Reshaping a minibinder for a Natronococcus protein

The starting design is a helical minibinder of 85 residues that rests its first and fourth helices against the target, a halobacterial output domain-containing protein from Natronococcus. All structures and binding effects described here come from computation, not from measurement.

Target sequence: MSDTDRSPSAAAHEYQLAPDESPSRGVWSVVAVLEDCPPPELPSLAETIDPEALDAAFIGTTATDHVSFEYAGYTITVTSDAVRARALECDAG

Starting binder sequence: SASRRELKRMANRALVAAQSEASFDRLARLYREAARELRRAGYDERFIRKLERLYREFKKAKGDRAKERRKAFELFETMYDELSN

From helix 1, the binder's L15, V16 and Q19 gather around the target's W28, while K8 and N12 reach the target loop carrying D20 and S22. From helix 4, F73 lies against the target's W28, P39 and P40, with R69 and R70 also meeting P40. Farther along that helix, Y80 and D81 engage the target's R25.

Problem: Round 1 makes the binder changes L15V and Q19Y. Both old residues touch the target's W28, and Q19 also contacts S44 and hydrogen-bonds to the backbone of P39, P43 and L45. How does the design fare?

Solution: Predicted binding is greatly reduced. Both new residues still touch W28, but Y19 loses the bonds to P43 and L45, although its own backbone bonds to S44. A tyrosine ring probably cannot replace glutamine's compact amide, which both donates and accepts hydrogen bonds. L15V may contribute too.

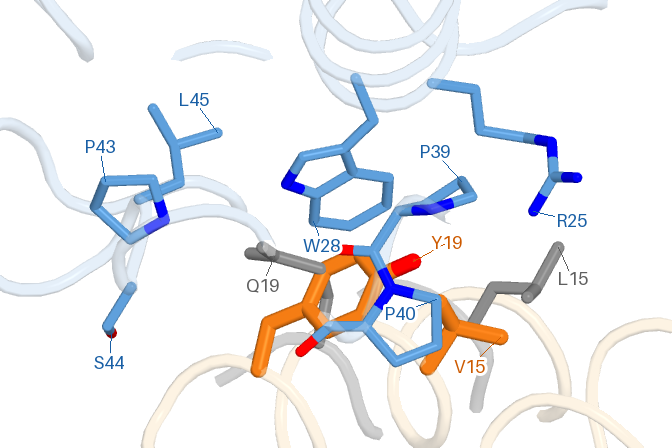
Q19Y and L15V near the target's W28, P39 and S44, with old side chains gray, new ones orange and target residues blue. The close-ups each come from a single predicted structure, whose polar contacts are dashed; the text counts only contacts that most of the models share.

Problem: Round 2 returns to the starting design with E77W and Y80E in helix 4. E77 grazes the target's R25, and Y80 rests against it. What follows?

Solution: The pair is predicted to diminish binding sharply. W77 contacts the target's R25, W28, S29 and P39, and E80 forms a salt bridge with R25. However, the binder's Q19 and R69 lose bonds to the target backbone, suggesting that the new contacts disturb the fit nearby.

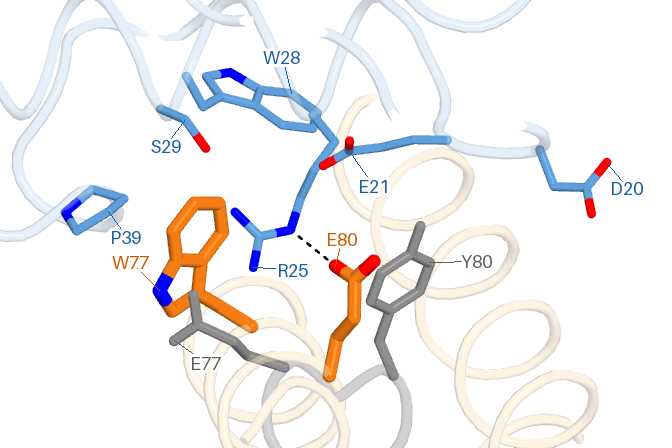
E77W and Y80E with the target's R25, W28, S29 and P39.

Problem: Round 3 tries V16I, E21R and F73W. V16 touches the target's W28 and P51, the binder's loop residue E21 has no stable partner, and F73 covers the target's W28, P39 and P40. What is the effect?

Solution: Predicted binding is improved, and this becomes the best design so far. I16 extends its contacts to the target's E52, W73 keeps the same partners, and R21 brushes the target's L42, P43 and S44. Larger nonpolar side chains may fill the space around W28 better, though no single change can be credited.

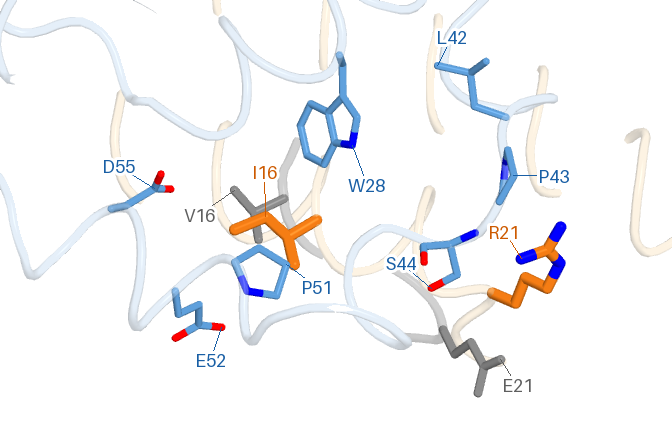
V16I and E21R with the target's W28, L42, P43, S44, P51 and E52.

Problem: Round 4 adds A14G and Y80W to that design. A14, in helix 1, makes no lasting target contact, while Y80 lies on the target's R25. How do they affect it?

Solution: They are predicted to boost binding, and both are carried forward in the best design so far. W80 touches the target's E21 as well as R25. The binder's E77 gains a salt bridge to R25, and its L15 switches from W28 to R25. The broader ring plausibly gives arginine a better surface to lie on, but its effect cannot be separated from that of A14G.

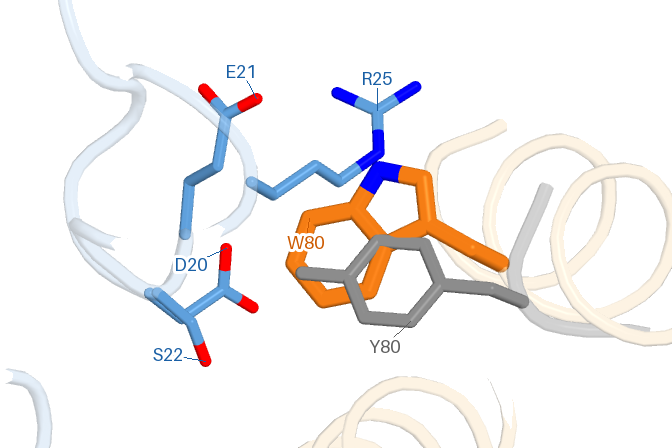
Y80W beside the target's D20, E21, S22 and R25.

Problem: Round 5 puts R13V and S20R into helix 1. R13 has no regular partner on the target, and S20 skims the target's S44 and A46. What happens?

Solution: Predicted binding is much reduced. R20 settles against A46, V13 remains out of contact, and the binder's K8 loses its salt bridge to the target's D20. Valine is a poorer helix former than arginine and might unsettle helix 1.

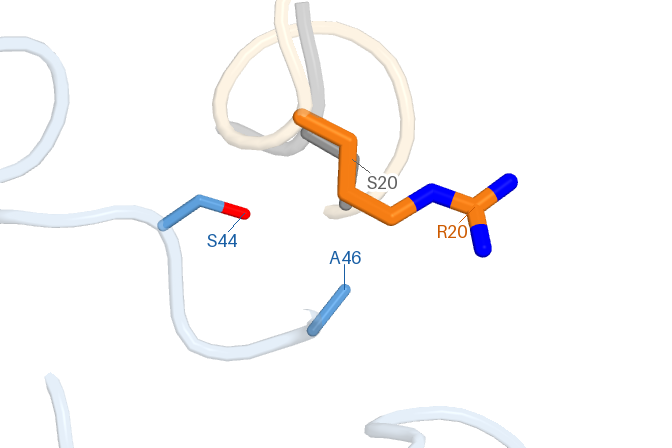
S20R next to the target's S44 and A46.

Problem: Round 6 pairs S20R with R21Q. In the best design so far, S20 lightly touches the target's S44 and A46, and R21 has no persistent contact. How does this pair compare?

Solution: Predicted binding is essentially unchanged, and the pair is not kept. R20 again meets A46, while the binder's R70 and E77 lose salt bridges to the target's E41 and R25. S20R seems tolerable, which casts suspicion on R13V in round 5.

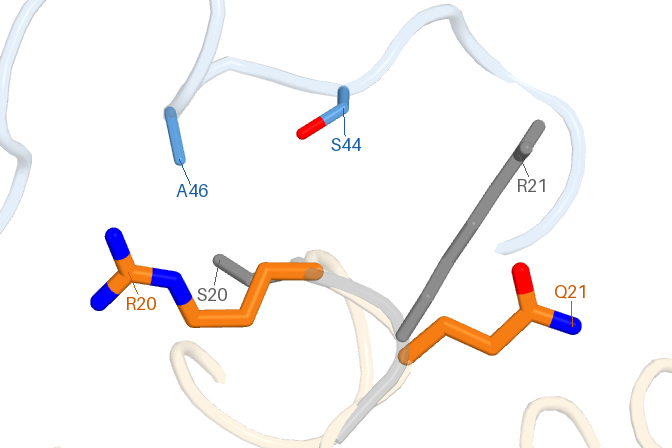
S20R and R21Q with the target's S44 and A46.

Problem: Round 7 alters helix 4 with W73L, W80Y and D81L. On the target, W73 covers W28, P39 and P40, W80 touches E21 and R25, and D81 forms a salt bridge with R25. What results?

Solution: The changes are predicted to diminish binding greatly, and the binder cannot be placed reliably. Smaller side chains and the removal of a negative charge probably weaken both patches together.

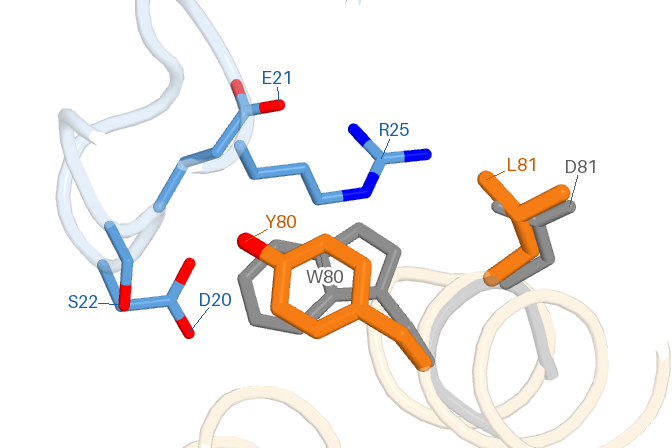
W80Y and D81L laid onto the earlier pose, near the target's E21 and R25.

Problem: Round 8 combines R13V in helix 1 with F58L in helix 3. Neither old residue consistently touches the target. What do the changes do?

Solution: Predicted binding is severely reduced, with no dependable bound arrangement. The contacts do not explain this, though an effect on the binder's own fold is possible.

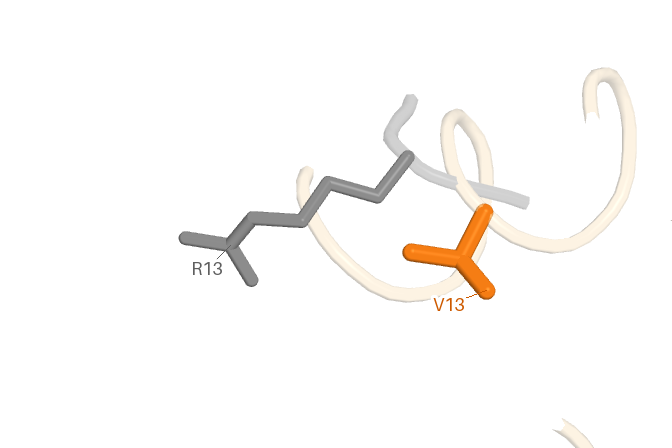
R13V overlaid on the earlier pose, with no target residue near enough to draw.

Problem: Round 9 uses R13V, S20R and F58L together. Of the old residues, only S20 reaches the target, faintly, at S44 and A46. How does this compare with the best design so far?

Solution: Predicted binding is reduced, though less than in round 8. R20 touches A46 and forms a salt bridge with the target's E52, which may offset part of the cost. The binder's E77 loses its bridge to R25.

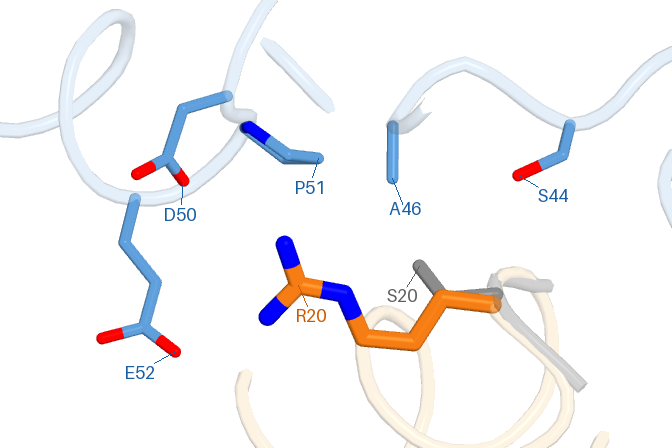
S20R among the target's S44, A46, P51 and E52.

Problem: Round 10 introduces W73K and W80L. W73 sits on the target's W28, P39 and P40, and W80 on its E21 and R25. What is the outcome?

Solution: The pair is predicted to diminish binding steeply, leaving the binder's position uncertain. A flexible, charged lysine is probably a poor substitute for a flat ring against tryptophan and prolines, although W80L may share responsibility.

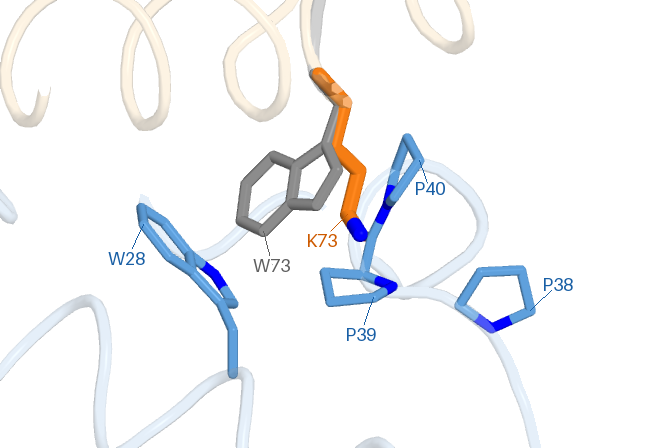
W73K superimposed on the earlier pose, by the target's W28, P39 and P40.

Problem: Round 11 tries S20R, R21Q and F58L. S20 just reaches the target's S44 and A46, while R21 and F58 lack stable target contacts. Where does this leave the design?

Solution: Predicted binding is about unchanged, so the round 4 design stays. R20 rests on A46, the binder's R69 gains a bond to the backbone of the target's L42, and R70 loses its bridge to E41. F58L appears neutral here, pointing again to R13V as the likely liability in earlier rounds.

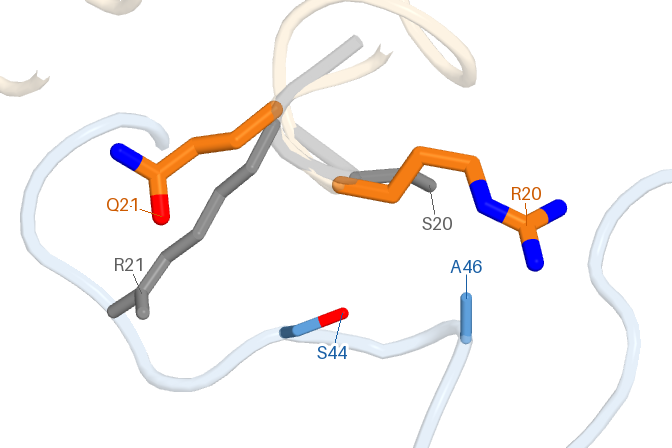
S20R and R21Q alongside the target's S44 and A46.

Problem: Round 12 makes N12R, W73Y and W80L. N12 hydrogen-bonds to the target's S22 and D55, W73 covers its W28, P39 and P40, and W80 meets its E21 and R25. How do these changes fare?

Solution: They are predicted to diminish binding. R12 bonds to the backbone of the target's D20 instead, and L80 scarcely reaches R25. Y73 retains its partners and adds a hydrogen bond to W28, but the binder's Q19 trades its bonds to P39 and L42 for one to the target's Y71. The new bonds apparently do not cover the losses.

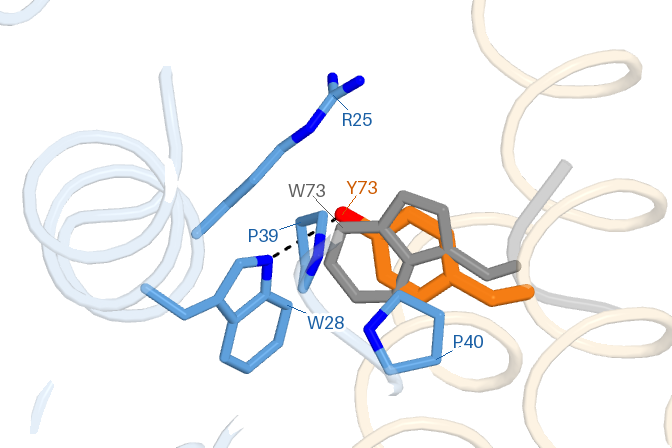
W73Y with the target's R25, W28, P39 and P40.

Problem: Round 13 brings L15Q, I16Y and R69I. L15 touches the target's R25, I16 sits among its W28, P51 and E52, and R69 bonds to the backbone of its P40. What happens to the design?

Solution: Predicted binding is greatly reduced, and no trustworthy pose emerges. Isoleucine cannot supply arginine's side-chain hydrogen bond, tyrosine may crowd position 16, and glutamine makes a nonpolar contact polar. Any of these could matter.

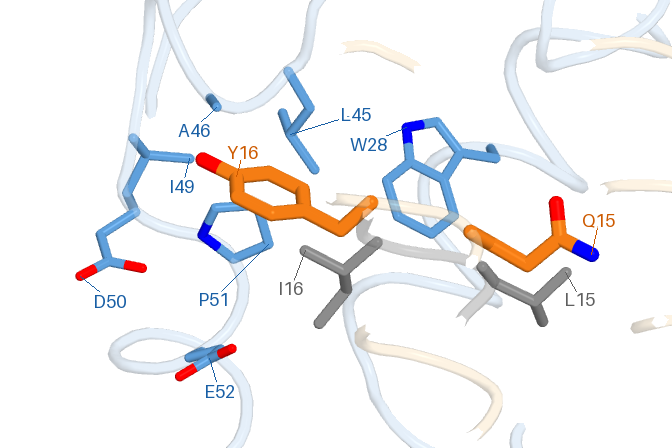
I16Y and L15Q placed on the earlier pose, near the target's W28, P51 and E52.

Problem: Round 14 tests I16K and W73M. Both old residues touch the target's W28, with I16 also against P51 and E52, and W73 against P39 and P40. What is their effect?

Solution: They are predicted to diminish binding substantially, with the complex left unresolved. Lysine could in principle pair with E52, but burying its charge beside W28 and removing the ring at 73 probably cost more.

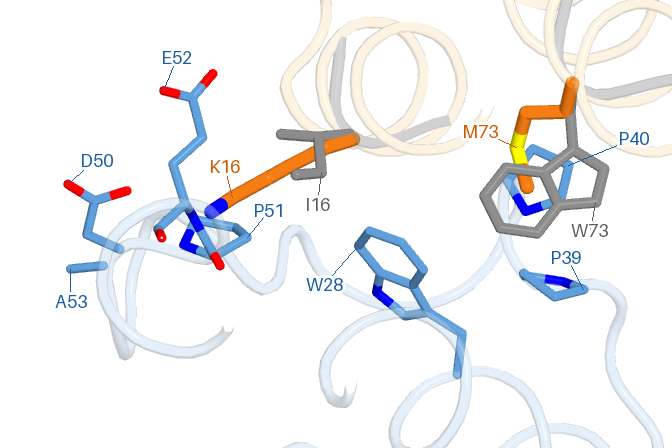
I16K and W73M on the earlier pose, with the target's W28, P39, P40, P51 and E52.

Problem: Round 15 makes only N12R and W73Y. N12 bonds to the target's S22 and D55, and W73 lies over its W28, P39 and P40. How does the design respond?

Solution: Predicted binding is sharply reduced. R12 touches S22 without the old hydrogen bonds, and Y73 again bonds to W28. The short amide at 12, the larger ring at 73, or both seem preferable. Round 12 also carried W80L yet fell less, a difference the contacts do not readily explain.

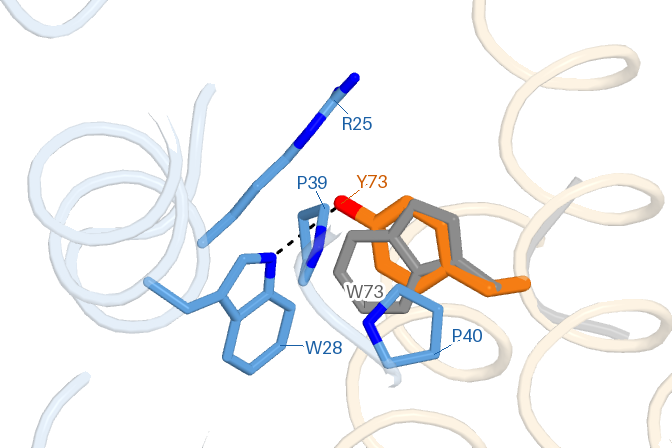
W73Y facing the target's R25, W28, P39 and P40.

Problem: Round 16 tries I16M and Q19R. I16 contacts the target's W28, P51 and E52, while Q19 hydrogen-bonds to W28 and to the backbone of P39, L42, P43 and L45. What comes of it?

Solution: Predicted binding is heavily reduced, and the binder finds no convincing placement. Arginine is longer than glutamine and its side chain cannot accept hydrogen bonds, so it probably fits this network poorly. The part played by I16M is unknown.

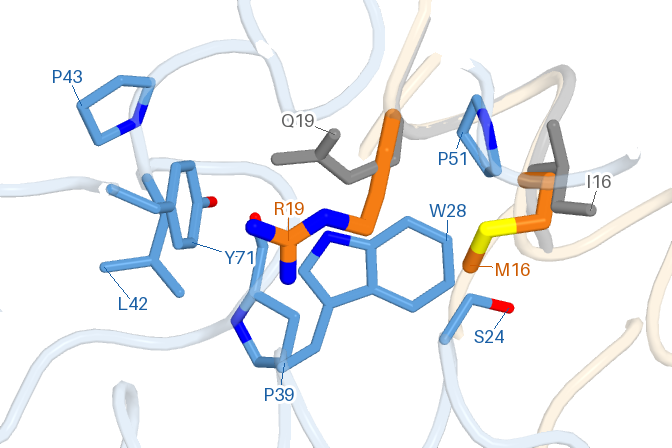
Q19R and I16M laid over the earlier pose, among the target's W28, P39, L42, P43 and P51.

Problem: Round 17 combines Q19D, S20H and R70E. Q19 bonds to the target's W28 and nearby backbone, S20 grazes its S44 and A46, and R70 forms a salt bridge with its E41. What is the result?

Solution: The changes are predicted to diminish binding greatly, and the binder shifts. D19 bonds to S44 and the backbone of L45 and A46, H20 rests on A46, and E70 hardly reaches P40. Aspartate lacks glutamine's hydrogen-bond donor, and added negative charge probably suits this acidic target poorly.

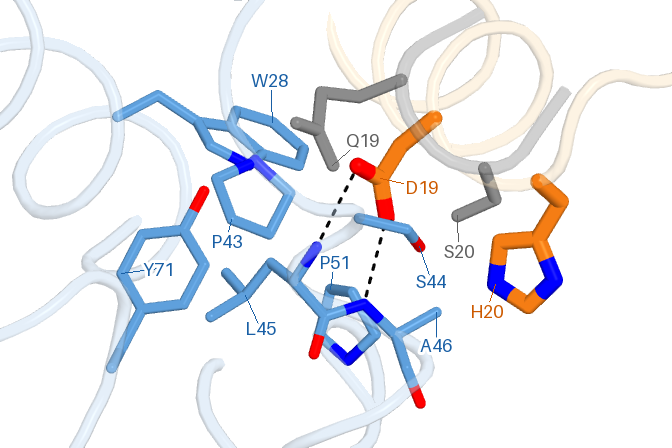
Q19D and S20H with the target's W28, S44, L45 and A46.

Problem: Round 18 makes S20A, W73Y and W80L. S20 skims the target's S44 and A46, W73 covers its W28, P39 and P40, and W80 touches its E21 and R25. How does this variant do?

Solution: Predicted binding is much reduced, without a reliable pose to inspect. Shrinking both tryptophans may remove useful packing, though S20A cannot be ruled out.

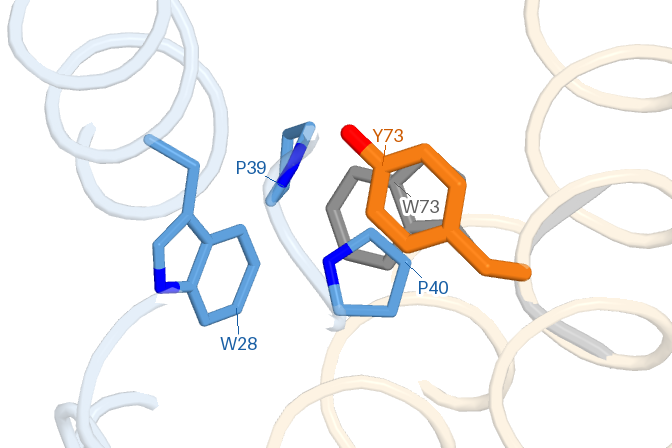
W73Y set on the earlier pose, beside the target's W28, P39 and P40.

The best design overall is the one from round 4, carrying A14G, V16I, E21R, F73W and Y80W. Its predicted binding is greatly improved over the start, and its interface is modelled with confidence.

Final binder sequence: SASRRELKRMANRGLIAAQSRASFDRLARLYREAARELRRAGYDERFIRKLERLYREFKKAKGDRAKERRKAWELFETMWDELSN

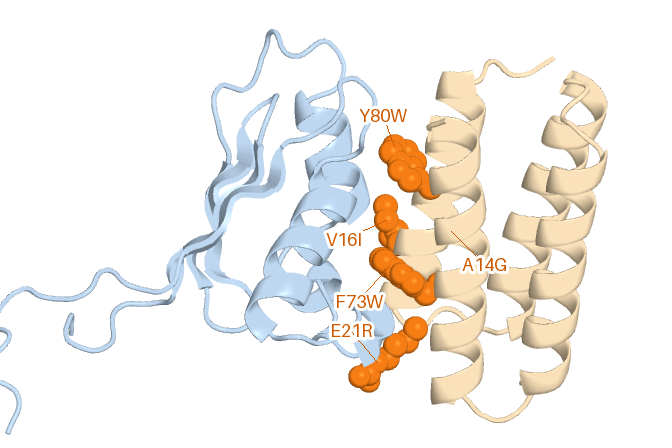
The final complex, with the target pale blue, the binder pale orange and side chains that differ from the start as orange spheres.

The predictions favor a binder that surrounds the target's W28, with isoleucine at 16 toward P51, tryptophan at 73 across P39 and P40, and glutamine at 19 bonding to the target backbone between P39 and L45. Around the target's R25, they favor leucine at 15, a broad ring at 80 and acidic side chains at 77 and 81, although the evidence for tryptophan at 80 is mixed. At the edges, the binder's K8 and R70 pair with target acids, while N12 and R69 supply hydrogen bonds.

Because the changes came in groups, these preferences are inferences. S20R, R21Q and F58L appear tolerated together without predicted gain. The predictions argue against replacing Q19, shrinking W73, placing a charged or aromatic side chain at 16, or putting valine at 13, even though that position makes no steady contact with the target.